# Substitutions in a minibinder against a protein-glutamate methylesterase

The target was a protein-glutamate methylesterase/protein-glutamine glutaminase from Actinomycetota, or possibly one domain of it.

Target sequence: MSVRVFIVDDNTGFREEIRALLTEQGLEVVGGAGSSTEALRQIAELRPDVALIDIDLSGESGFELARQVSDQPEKAALTRLILISTHDAAEYAELIETSPAIGFLAKTELSAERIRRMLTDLDDRAAEAS

Starting binder, 66 residues: SEREEALKILREIFKRLKKAYIAVGKKIRELRRSGGDPRVIEALNELSKILINSIFTTGKLIRALQ

In silico complex, binder last:
């Protein structure tokens, strides 16, 4: 079963580039959005397995978007959240740690392998805790 | 140097802005869950937007001076 991915980034060119990359690598990119309002609506409708959320959305906070997705009562627990940025994780470590995201990827490190690894690591931790 | 002194100030501001952003976000969430005053929530949302933009701007300035 293919992992279903949603991409939130205000850069349309980047969204298309990543859609092509991840599709070629065996993920199913089910949609994308350039704003928080559009992302919230579409994620609730499409119910992706993973949402990739840019931390800087043209003056909107991707950290706040991640929290809003997580707080959605009907589907929030099912969509996994990965924060992405042009900058490395160290600059935003405290914000990342307090967010509901399962991880963070620099945009240059984004790949299906990295996404799958994060999901596998999460499942492994859940299995060991049970 | 002036560059090194500016970087020290910017990094301190960056750290404090991040802490403030986290605190404001927590308060907004608490108020939303408890049915808090919409005018207070709106004011804190405006502050949150100012804080996150300041964080991103400060980060850019730090990178420009490194």
């Amino acid at each position: 079963m293919s992992v279903r991915v949603f991409i939130v980034d205000d850069n349309t060119g980047f969204r298309e580039e990543i859609r092509a990359l991840l599709t070629e690598q065996g993920l199913e990119v089910v949609g994308g959005a350039g704003s928080s309002t559009e992302a919230l609506r579409q994620i609730a409708e499409l119910r992706p397995d993973v949402a990739l959320i840019d931390i800087d959305l043209s003056g909107e906070s991707g950290f706040e978007l991640a929290r809003q997705v997580s707080d959605q009562p009907e589907k929030a627990a099912l969509t996994r959240l990965i924060l992405i940025s042009t900058h490395d994780a160290a600059e935003y470590a405290e914000l990342i740690e307090t967010s509901p995201a399962i991880g963070f990827l620099a945009k240059t490190e984004l790949s299906a392998e990295r996404i799958r690894r994060m999901l596998t690591d999460l499942d492994d931790r859940a299995a060991e805790a049970s | 140097s002036e560059r090194e002194e500016a970087l020290k100030i910017l990094r301190e501001i960056f750290k404090r802005l991040k802490k403030a952003y986290i605190a404001v976000g927590k308060k907004i969430r608490e108020l939303r869950r408890s049915g808090g005053d919409p005018r207070v929530i709106e004011a804190l949302n405006e502050l949150s937007k100012i804080l996150i933009n300041s964080i991103f701007t400060t980060g850019k300035l730090i990178r420009a001076l490194q």

The site comprised two helical stretches of the target, around F63–D71 and E94–T98, and nearby loops. It mixed hydrophobic residues (I55, F63, Y92, L95) with charged ones (D56, E64, R67, E91, E94), and the binder faced it with helices 1 and 2.

All structures and outcomes were computed, and none was measured. Each mutant was compared with the parent, the best design up to that point.

## 1. R32Y

R32Y ranked about level with the parent and was not kept. On binder helix 1, R32 had sat near the like charge of target R67. Tyrosine removed that pairing but made no steady contact itself.

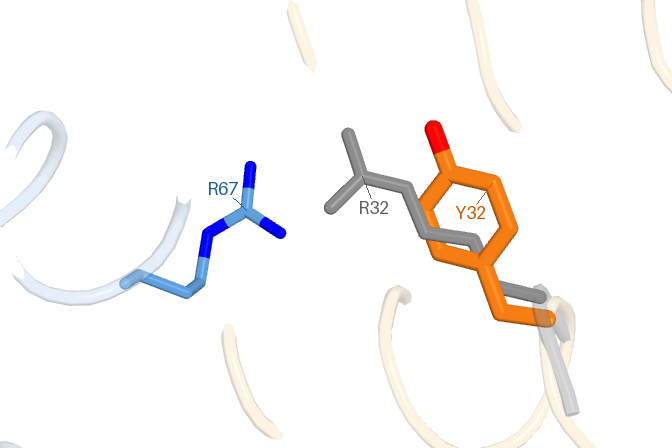
R32Y near target R67, with the old binder laid onto the new pose, the old side chain gray, the new one orange and target residues blue. These views use one predicted model apiece and draw its polar contacts as dashes; some don't hold up in repeat predictions, and the text doesn't count them.

## 2. K18H and I22L

The K18H, I22L mutant ranked far lower. On helix 1, K18 had hydrogen-bonded to the backbone of target E91 and rested on L95, while binder I22 lay against target E94, L95 and T98. The mutant could not be placed reliably, and neither substitution could be blamed alone.

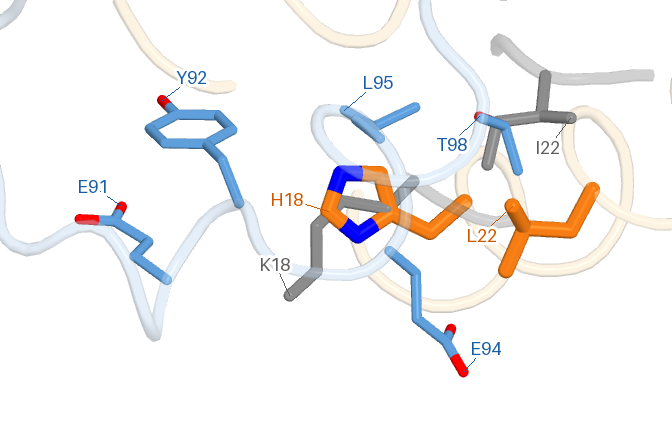
K18H and I22L with target E91, Y92, E94, L95 and T98.

## 3. R11K and F56I

Combining R11K with F56I left the ranking about unchanged, and the parent stayed. Position 11, on helix 1, made no lasting contact in either form. On helix 2, I56 retained the phenylalanine's contacts with target I55, D56 and Y92 and added F63, suggesting that the ring was dispensable.

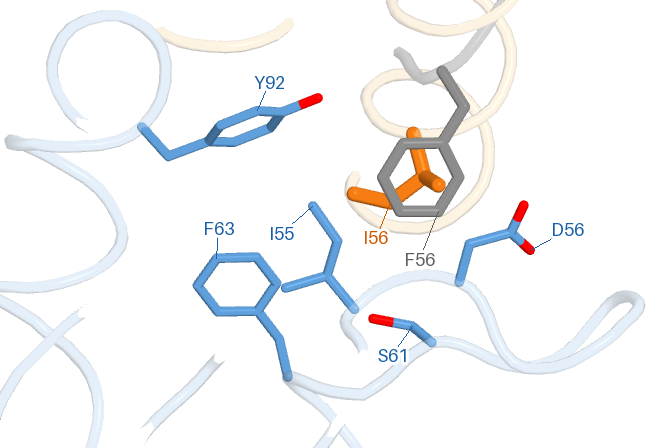
F56I among target I55, D56, S61, F63 and Y92.

## 4. R63D

R63D ranked much like the parent and was not adopted. Near the end of helix 2, R63 had hydrogen-bonded to target H87 and formed a salt bridge with E91. Aspartate lost both and put a like charge near E91, so the contacts did not explain the tolerance.

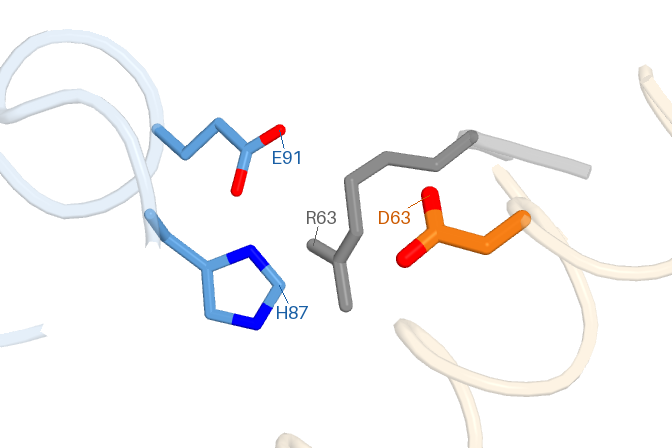
R63D beside target H87 and E91.

## 5. F14K

With F14K, the design ranked lower. The helix 1 phenylalanine had lain against target E91 and Y92, whereas the mutant's pose was uncertain. A flexible, charged lysine probably covered Y92 less well than the ring had.

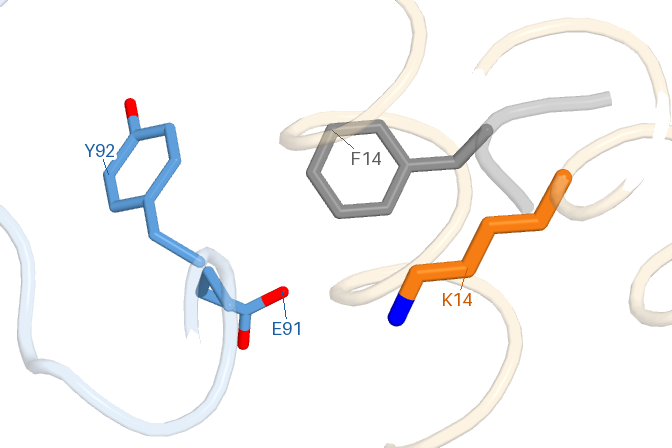
F14K beside target E91 and Y92.

## 6. I22Q

I22Q lowered the ranking. Isoleucine had covered target E94, L95 and T98, and with glutamine no dependable pose emerged. A polar amide was presumably a poor partner for the nonpolar surface around L95.

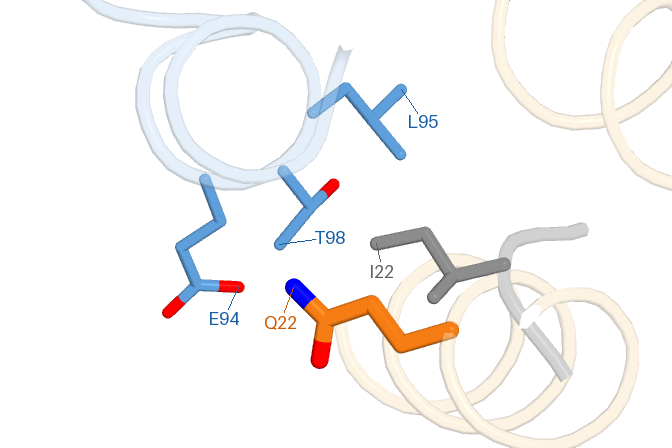
I22Q facing target E94, L95 and T98.

## 7. Y21S

The Y21S mutant ranked far lower than the parent. On helix 1, Y21 had hydrogen-bonded to target S61 and leaned on L95. Serine kept a hydroxyl but was probably too short to do either, and the binder's placement became uncertain.

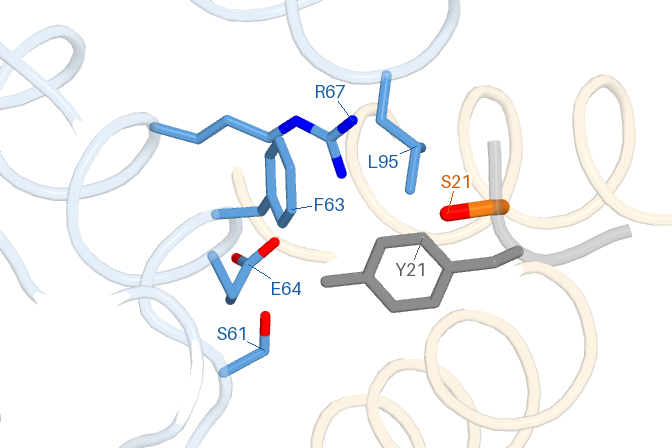
Y21S with target S61, F63, E64, R67 and L95.

## 8. I52L and R63Y

Together, I52L and R63Y on helix 2 ranked lower. Binder I52 had contacted target S61, and binder R63 had engaged target H87 and E91. The mutant lacked a reliable pose, leaving the cause unresolved.

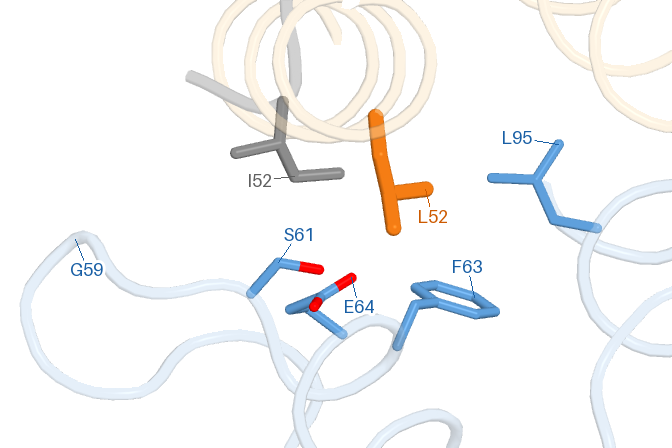
I52L near target G59, S61, F63, E64 and L95.

## 9. I52G and F56I

The I52G, F56I mutant ranked far higher and became the parent. G52 only grazed target S61, against which isoleucine had packed. Binder I56 kept contact with target I55 and D56 and exchanged Y92 for G59 and S61. New hydrogen bonds linked binder Y21 and S48 to target E64, and binder N45 to target R67.

Removing bulk at position 52 may have let helix 2 settle closer, outweighing glycine's usual cost in a helix. F56I had changed little alongside R11K, which pointed toward the glycine or the combination, but I52G was never tested alone.

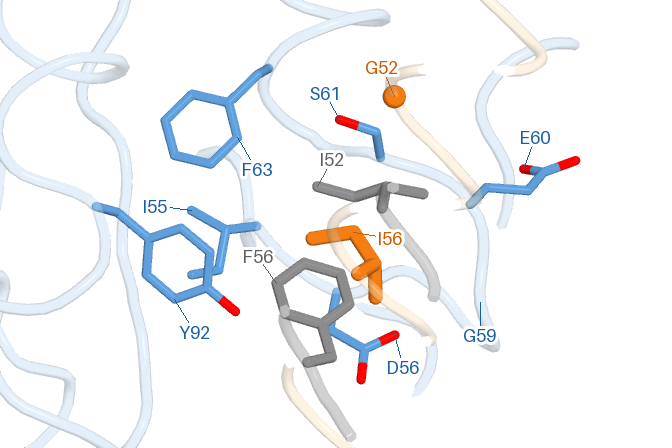
I52G and F56I with target I55, D56, G59, S61, F63 and Y92.

## 10. I22Y

Against the new parent, I22Y ranked far lower. Tyrosine still reached target T98 but lost E94 and L95. Taken with I22Q, this suggested that the position needed a compact, nonpolar side chain.

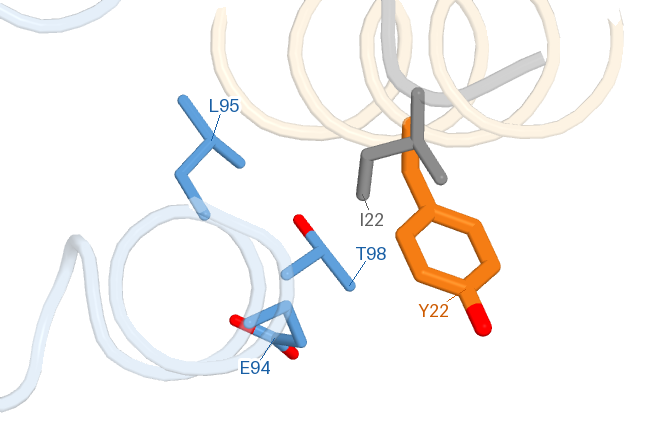
I22Y facing target E94, L95 and T98.

## 11. Y21W and N45T

Pairing Y21W with N45T sent the ranking far lower. Tryptophan kept contact with target F63 and L95 and a hydrogen bond to E64, but lost tyrosine's bonds to the backbone of F63 and E64. On helix 2, T45 gave up asparagine's bond to target R67 and merely brushed E64. Either loss could have mattered.

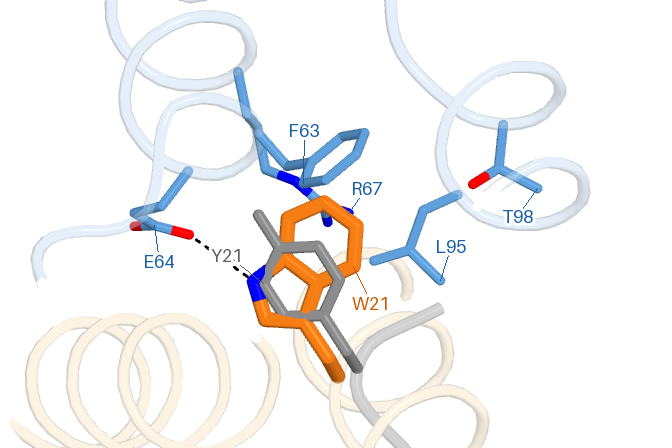
Y21W among target F63, E64, R67, L95 and T98.

## 12. S48W

S48W ranked far lower. The helix 2 serine had hydrogen-bonded to target E64 and R67, whereas tryptophan only lay against R67. Binder Y21 also lost its bonds to target E64 and its contact with F63, suggesting that the large ring disrupted neighboring interactions.

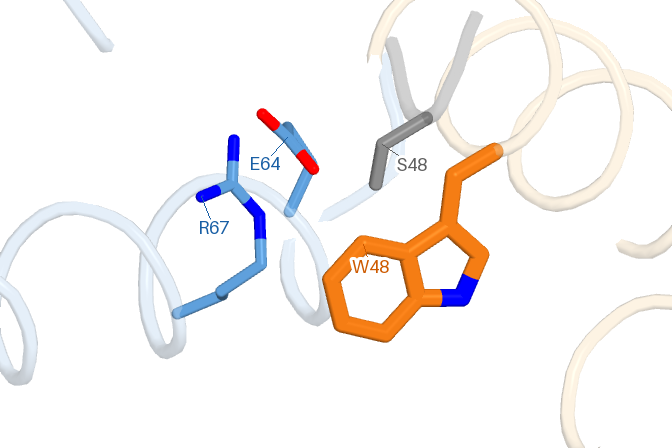
S48W beside target E64 and R67.

## 13. N45D

N45D made no appreciable difference to the ranking, so asparagine stayed. Its hydrogen bond to target R67 became a salt bridge in the mutant. Either a neutral or an acidic partner apparently served that arginine.

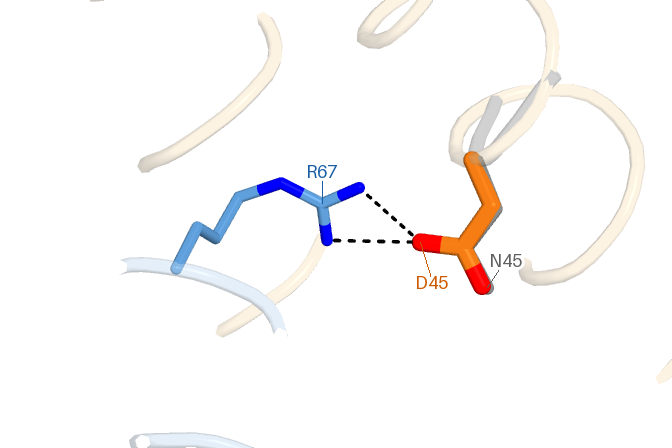
N45D beside target R67.

## 14. I55V

The binder substitution I55V ranked higher and was carried forward. On helix 2, isoleucine had packed against target L95, while valine only skimmed Y92 and L95. Binder K60 gained contact with target D56, and binder F14 lost contact with target E91. The smaller side chain may have eased the fit, although the contacts gave no clear explanation.

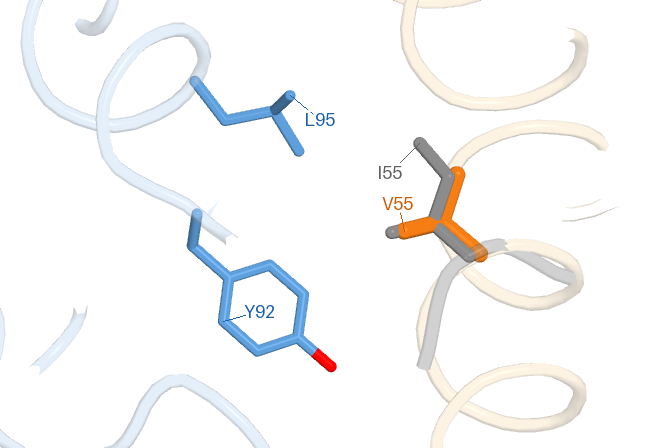
Binder I55V near target Y92 and L95.

## 15. K49V

K49V ranked higher and became the parent. Lysine and valine both packed against target E64 from helix 2, so the contacts did not account for the gain. A positive charge was apparently unnecessary here, despite the acidic neighbor.

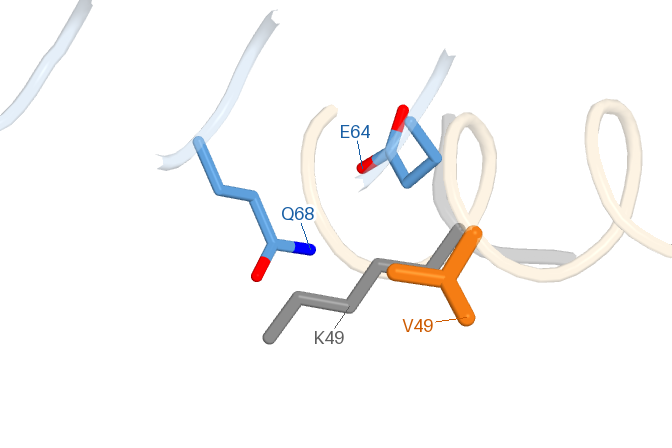
K49V beside target E64 and Q68.

## 16. V49Y and R63F

With V49Y and R63F, the mutant ranked lower and was dropped. Y49 traded packing against target E64 for a hydrogen bond to E60. Binder F63 stayed against target H87 but lost arginine's hydrogen bonds to H87 and Y92 and its salt bridge with E91. The two effects could not be separated.

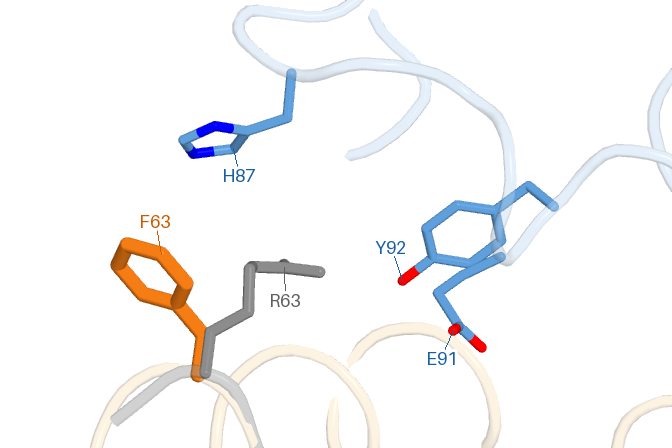
Binder R63F with target H87, E91 and Y92.

## What the target wants from a binder

The best design carried K49V, I52G, I55V and F56I, all on helix 2. It ranked far higher than the start, and its interface was predicted with confidence.

Final sequence: SEREEALKILREIFKRLKKAYIAVGKKIRELRRSGGDPRVIEALNELSVILGNSVITTGKLIRALQ

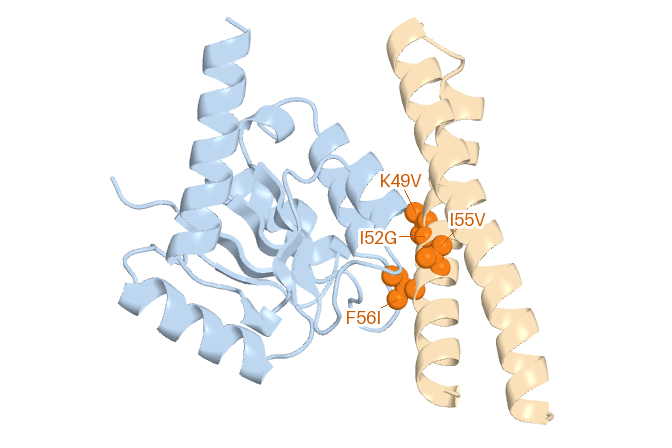
The final complex, with the target pale blue, the binder pale orange and side chains that differ from the start as orange spheres.

On helix 1, the predictions favored keeping F14 against target Y92, a compact hydrophobe at position 22 against target L95, and a tyrosine at 21 that both packed and hydrogen-bonded to target E64. Binder K18 bonded to the target backbone but was never varied alone.

On helix 2, they favored modest side chains: glycine at 52 together with isoleucine at 56, valine at 49 and 55, serine at 48 for target E64 and R67, and asparagine or aspartate at 45. Binder R32 and R63 formed salt bridges in the final model, although each had been replaceable in the starting design.

The predictions disfavored lysine at 14, serine at 21, glutamine at 22 and large rings at 22 or 48. Overall, they favored keeping the packing residues of helix 1 while trimming bulk from the middle of helix 2.